# Mutating a nanobody against an SCP2 domain-containing protein

The surface this nanobody covers is a patch of β-strands and neighbouring loops, where charged side chains lie among small nonpolar ones. It belongs to an SCP2 domain-containing protein from unclassified Chloroflexota, and the sequence may be just one domain of that protein. All structures and binding effects here are computed; none are measured.

Target: MPYFRDTAHFYETVGALMDRAKNDPHVGPKIAKSGLIIQFQYHKPEAVTTINAKDKPSQPGTFLDIIHGPTALKPDIEMSMEADTANLFWNKKINLAAAIAKGQIKIKGSLPKVLALLPAIEPLYTQYRALLKEKGYEDLIVK

Starting nanobody: QVQLQESGGGLVQPGGSLRLSCAASGTGSLSSYVGWYRQAPGKERELVASIFSSGLTYYAESVEGRFTISRDNVKNTLYLQMNSLKPEDTAMYYCRDMFDFSWGQGTQVTVSS

In silico complex, binder last:
């Protein structure tokens, strides 16, 4: 059964986690250091989120930009997956390298650079669960 | 695997119009997220417009108001209506399936000045 009702529901959850990362003092600088534009393309439901860690952030006090929806930015790395796969990832139910090897997640660009970011995003797993509880979306928590 | 083939390019005067088509064939169909890119001489390929299967669209600022993207999910075809063409629109135009990263071969649009 799909986890997400629609694109808005996906942005309010997984998208909102990304929004928090842009000002997180432990995660933001480490992603910013990558210097990458990374675009995530989701389906079922459809959504697109882009991390811009290459250009100067557009808002004071942030380490990078997060853009939801289509954008003119040219990504260095593109990743595509079902929205449900993203929920499972943030619930720590999916190993990224294994998901790519199995075709659950498709990538265009440097896999080593993406894998190098995994330690940086570790604090977001706990933040995702907290965010889901705060917003009343406990049905997306996977034990 | 989807195979993409563009058509409808050509030579047109400034202010003119063209309609590009991209037919999807082979064993697949257009995915839920598809778009048009262009590459001008000496430039990198850039996103011009994109569309979700829901009908939600995006346009680059340089073409907004002049270009219209659409899709026909029954015919498995993506379209780009280009009006009020300018010399700076001269480029090779490509359709792309955003989900599996596949490209068409391209169709040339030339706007003479």
């Amino acid at each position: 059964m799909p986890y997400f009702r629609d694109t808005a529901h996906f942005y309010e959850t997984v998208g909102a986690l990304m929004d928090r990362a842009k000002n997180d003092p432990h995660v933001g600088p480490k992603i910013a250091k990558s210097g990458l534009i990374i675009q995530f393309q989701y389906h079922k439901p459809e959504a697109v989120t882009t991390i811009n860690a290459k250009d100067k952030p557009s808002q004071p006090g942030t380490f990078l930009d997060i853009i939801h929806g289509p954008t003119a930015l040219k990504p260095d790395i593109e990743m595509s997956m079902e929205a449900d796969t993203a929920n499972l990832f943030w619930n720590k139910k999916i190993n990224l390298a294994a998901a790519i090897a199995k075709g659950q997640i498709k990538i265009k660009g440097s896999l080593p650079k993406v894998l190098a970011l995994l330690p940086a995003i570790e604090p977001l797993y706990t933040q995702y669960r907290a965010l889901l509880k705060e917003k009343g979306y406990e049905d997306l928590i996977v034990k | 695997q989807v195979q993409l083939q563009e058509s409808g390019g050509g030579l047109v005067q400034p202010g003119g119009s063209l309609r590009l088509s991209c037919a999807a064939s082979g064993t697949g169909s257009l995915s839920s997220y598809v778009g048009w890119y262009r590459q001008a001489p000496g430039k990198e390929r850039e996103l011009v417009a994109s569309i979700f299967s829901s009908g939600l669209t995006y346009y680059a600022e340089s073409v907004e108001g002049r270009f219209t993207i659409s899709r026909d999910n029954v015919k498995n075809t993506l379209y780009l209506q280009m009006n009020s063409l300018k010399p700076e629109d001269t480029a090779m135009y490509y359709c792309r399936d955003m989900f599996d990263f596949s490209w068409g071969q391209g169709t040339q649009v030339t706007v003479s000045s």

Numbering runs sequentially along each chain, with no antibody scheme. Each mutant is built from and compared with the template, the best design so far. Mutations are always in the binder.

## S32F and F99S

In CDR1, S32 grazes the target's H43 and E46. In CDR3, F99 rests against target H43, S80, M81 and K106, and its backbone hydrogen-bonds to S80. What happens when serine and phenylalanine trade places?

The mutant is a better predicted binder and becomes the template. F32 lies against target Y42 and H43, S99 keeps only the backbone bond, and binder Y33 gains contact with target Q41. The new ring may make up for the lost one, but this pair cannot apportion credit.

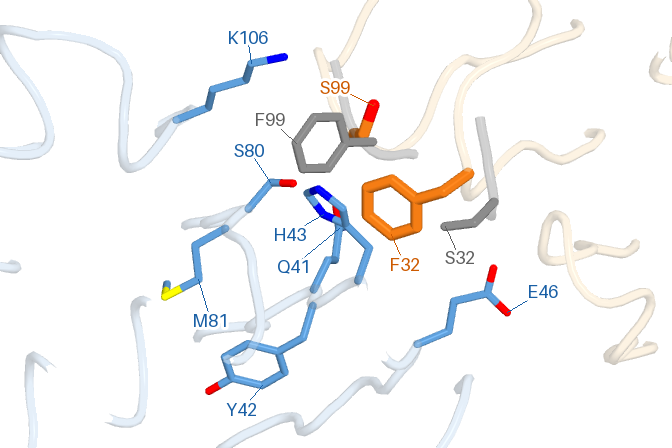
S32F and F99S near target Y42, H43, S80 and K106, with old side chains gray, new ones orange and target residues blue. The close-ups each come from a single predicted structure, whose polar contacts are dashed; the text follows the consensus of the predictions, so the two can differ.

## S54T

S54, in CDR2, hydrogen-bonds to target E46 through both backbone and side chain. How does threonine, with an extra methyl group, compare?

It is predicted to weaken binding greatly, and the nanobody has no reliable placement. The hydroxyl survives, so the branch may crowd the site or disturb the loop.

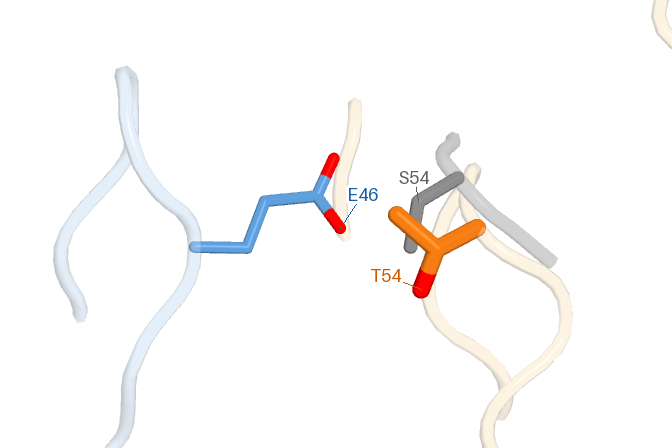
S54T beside target E46.

## F32M

The ring of F32 meets target Y42 and H43. What does flexible, nonpolar methionine do here?

This mutant is a much poorer predicted binder, with no dependable binding geometry. Hydrophobicity alone seems insufficient; a flat ring probably suits these aromatic neighbours better.

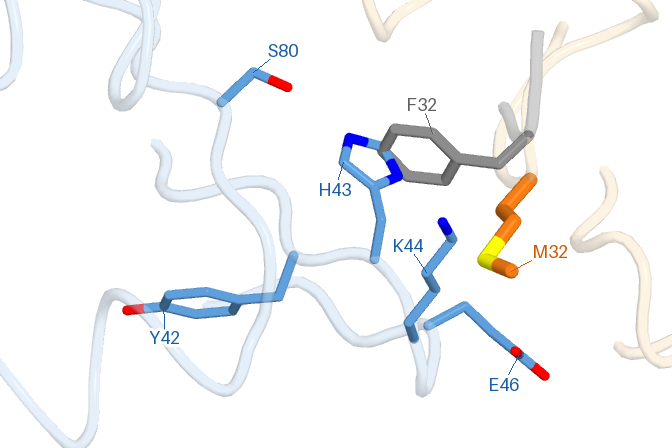
F32M with target Y42, H43 and E46.

## Y33D and F101R

Y33, in CDR1, covers target Q41 and V48, while F101, in CDR3, lies across target E78, K106, I107 and K108. What follows when both rings give way to charges?

Predicted binding weakens sharply, and the complex cannot be modelled with confidence. Either mutation could be responsible, since each removes a broad contact surface.

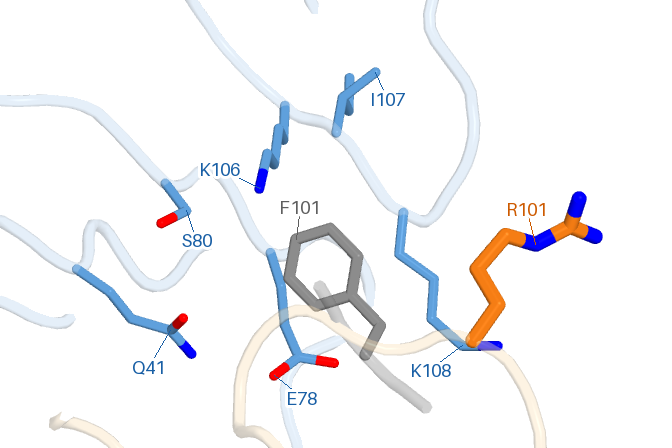
F101R, laid onto the template's pose, near target E78, K106, I107 and K108.

## D100Y

D100, in CDR3, only brushes target K106. How does a large, neutral ring fare in its place?

The result is a far poorer predicted binder whose position is uncertain. So light a contact hardly explains this, though aspartate may offer useful attraction to the lysine or help shape the loop.

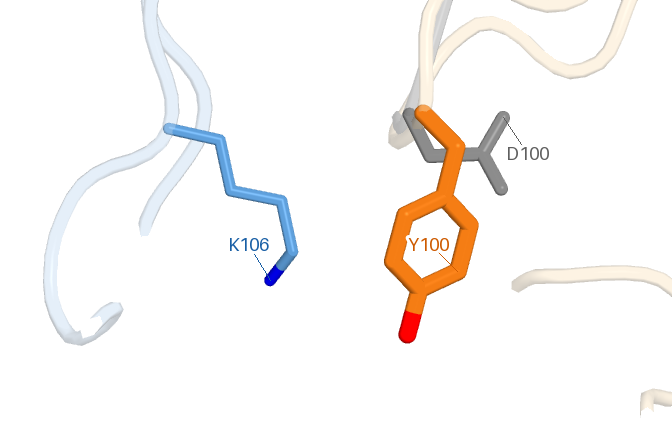
D100Y beside target K106.

## S53R

S53, in CDR2, hydrogen-bonds to target E46 with its backbone and its hydroxyl. What is the effect of a long, positive side chain?

S53R is predicted to strengthen binding and joins S32F and F99S in the template. R53 makes only slight contact with E46, so the contacts do not explain the gain. Longer-range attraction to the glutamate is one possibility.

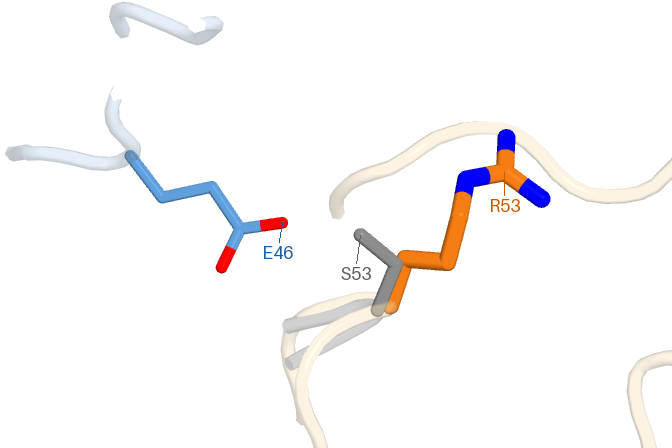
S53R beside target E46.

## F101M

F101 spans target E78, K106, I107 and K108, on the strands. How does methionine serve there?

It makes a much poorer predicted binder, without a trustworthy pose. The long stems of lysine and glutamate offer nonpolar surface, which a rigid ring plausibly covers better than a thin chain.

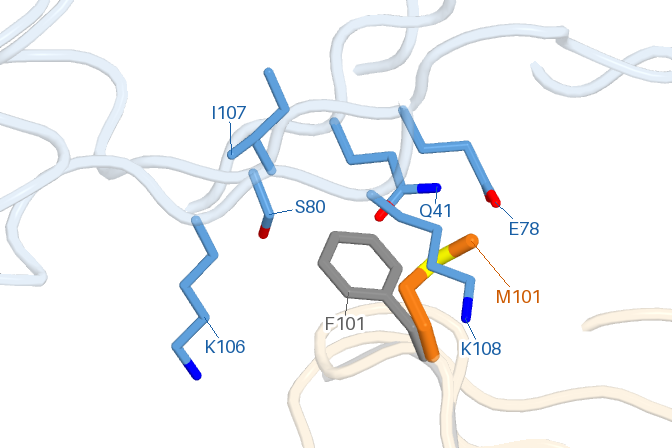
F101M, laid onto the template's pose, with target E78, K106, I107 and K108.

## R96I

R96, in CDR3, forms a salt bridge with target E78. What if it becomes a branched hydrocarbon?

Predicted binding is far weaker, and no clear docking emerges. Isoleucine cannot pair with the carboxylate, which probably leaves E78 without a partner.

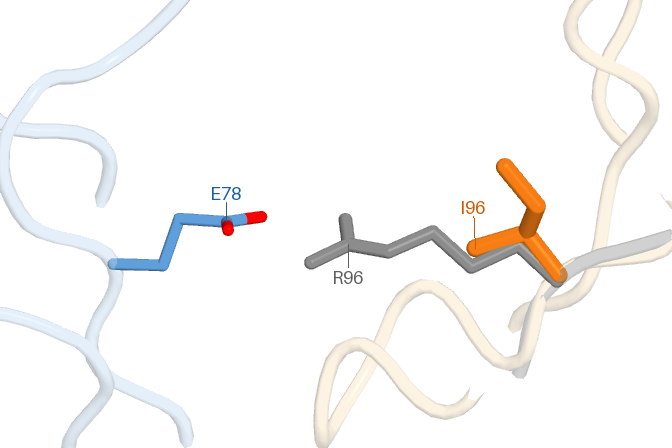
R96I, laid onto the template's pose, facing target E78.

## F101Y

Tyrosine keeps the ring that F101 sets against target E78, K106, I107 and K108. What difference does its hydroxyl make?

The mutation is predicted to weaken binding severely, leaving the pose unresolved. Aromaticity is evidently not enough: the site may lack room or a partner for a polar tip.

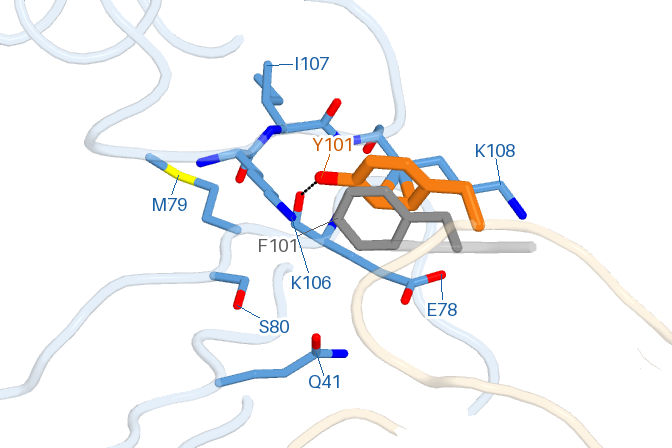
F101Y among target E78, S80, K106, I107 and K108.

## Y33R

Y33 now touches target Q41, V48 and P70. How does arginine, also large but charged, compare?

This is a much poorer predicted binder, and its placement is unreliable. Valine and proline offer nothing to a charge and likely prefer a ring face.

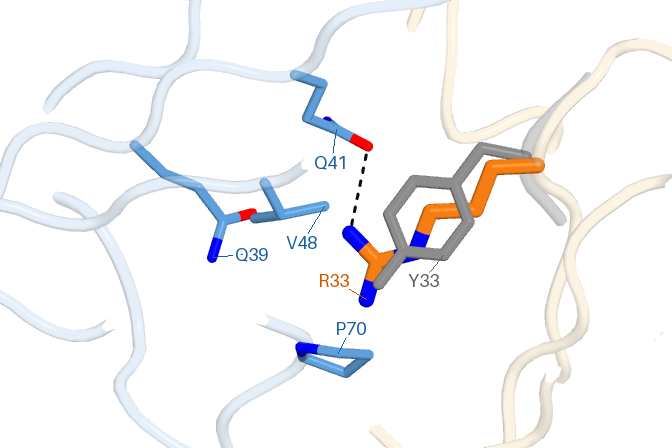
Y33R with target Q41, V48 and P70.

## F32S

In the current template, F32 contacts target Y42, H43 and E46. What happens if the original serine returns?

The reversion is predicted to weaken binding substantially. S32 retains only E46. Binder F101 gains contact with target M79 and S80, and S99 makes its backbone bond to S80, but these apparently cannot compensate. This single mutation shows that the template's predicted binding depends on F32.

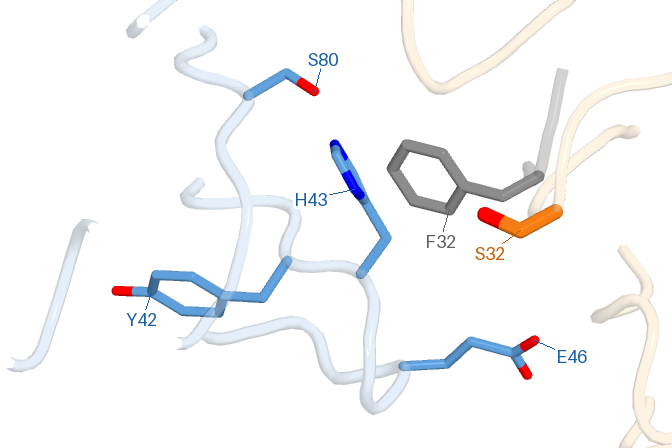
F32S near target Y42, H43 and E46.

## R96H

Histidine is polar and can carry a charge. How does it fare in place of R96, the salt-bridge partner of target E78?

The mutant is a far poorer predicted binder, with no settled orientation. Histidine is shorter and mostly neutral at physiological pH. Together with R96I, this suggests a need for reach and positive charge.

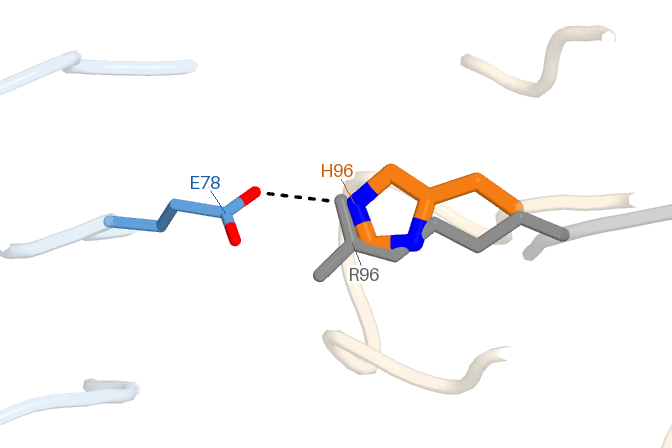
R96H facing target E78.

## F32T

What does small, branched threonine do where F32 meets target Y42, H43 and E46?

Binding is predicted to be much weaker. T32 reaches only H43, although binder F52 picks up target A47 and S99 bonds to the target's S80 through its backbone. Like serine and methionine, threonine lacks the broad, flat face this spot seems to favor.

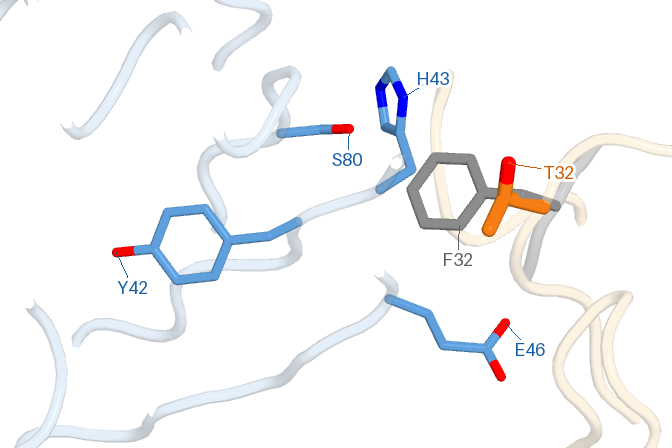
F32T near target Y42, H43 and E46.

## R53S and Y58R

R53 skims target E46. Y58, also in CDR2, leans on target P70 and T71 and hydrogen-bonds to the backbone of A72. What comes of restoring serine at 53 while placing arginine at 58?

Together they are predicted to weaken binding greatly, and the pose becomes doubtful. The earlier template docks with S53 and differs from this mutant only at 58, which points to Y58R. Arginine probably fits the proline-containing loop less well than a ring.

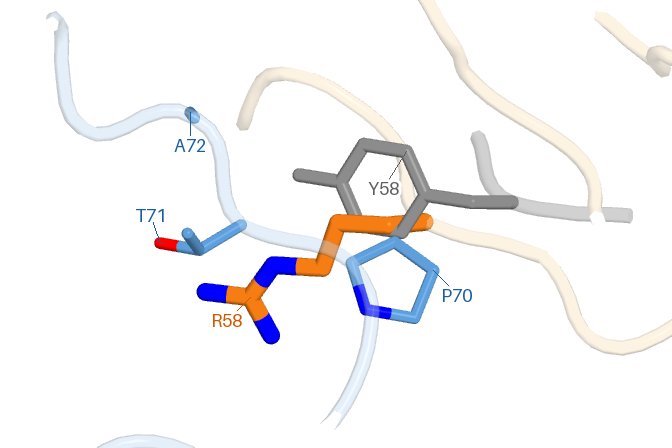
Y58R beside target P70, T71 and A72.

## F32S and Y33R

F32 contacts target Y42, H43 and E46, and Y33 contacts target Q41, V48 and P70. How do these two mutations behave together?

They give a much poorer predicted binder that cannot be placed with confidence. Each is unfavorable alone, and stripping both rings from CDR1 brings no rescue.

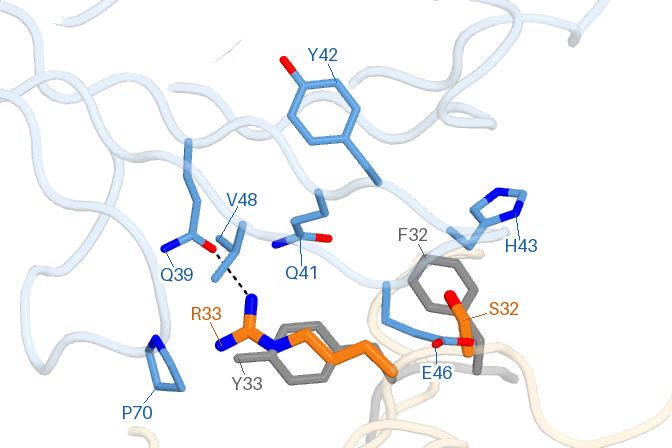
F32S and Y33R with target Q41, Y42, H43, V48 and P70.

## F101S

What if small, polar serine replaces F101 against target E78, K106, I107 and K108?

A large weakening of binding is predicted, with no credible arrangement of the complex. Serine presumably leaves the patch uncovered. With the methionine and tyrosine results, this suggests a close fit to phenylalanine's shape and nonpolar character.

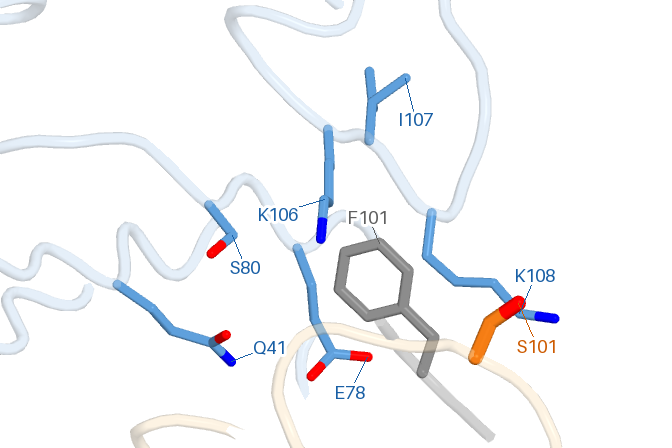
F101S, laid onto the template's pose, with target E78, K106, I107 and K108.

## M98I

M98, in CDR3, lightly touches target Q41 and E78. How does isoleucine compare?

This mutant is a better predicted binder and becomes the template. I98 has the same faint contacts, so they do not account for the gain. A branched side chain might steady the loop.

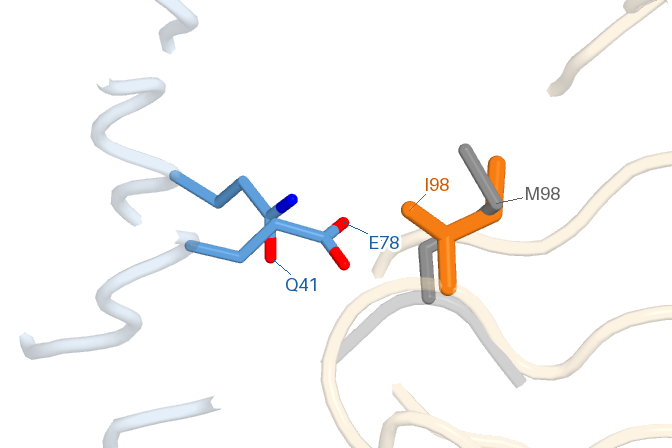
M98I near target Q41 and E78.

## The resulting design

The best design carries S32F, S53R, M98I and F99S. It is a far better predicted binder than the start, and its interface is modelled with confidence.

Final nanobody: QVQLQESGGGLVQPGGSLRLSCAASGTGSLSFYVGWYRQAPGKERELVASIFRSGLTYYAESVEGRFTISRDNVKNTLYLQMNSLKPEDTAMYYCRDISDFSWGQGTQVTVSS

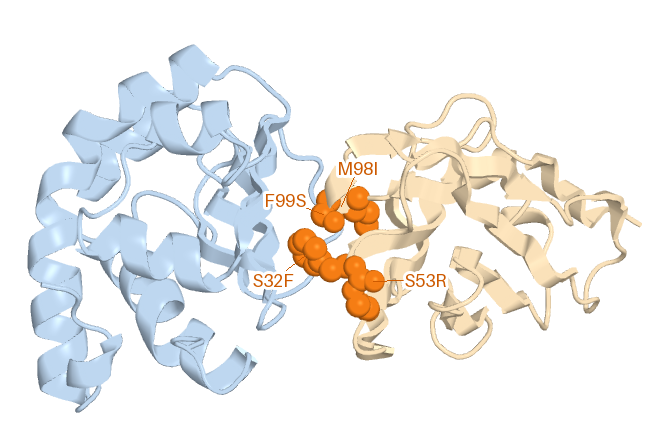
The final complex, with the target pale blue, the binder pale orange and side chains that differ from the start as orange spheres.

## What this target wants

The predictions favor rings spread across the site: binder F32 against target Q41, Y42 and H43; Y33 over Q41, V48 and P70; Y58 on P70 and T71; and F101 across E78 and K106 to K108. Binder F52 covers target E46 and V48, but is not tested by mutation.

Polar partners complete the modelled interface. Binder R96 pairs with target E78, D100 with K106, and framework E44, also untested, with K74. Target E46 hydrogen-bonds to binder S54 and the backbone of R53. Arginine at 53 and isoleucine at 98 are favored for reasons the contacts leave open, while serine at 99 is never assessed alone.

The predictions argue against replacing the tested rings with small, flexible or charged side chains, and against removing the charge at 96 or 100. Even conservative mutations call for caution, since S54T and F101Y are each predicted to weaken binding greatly.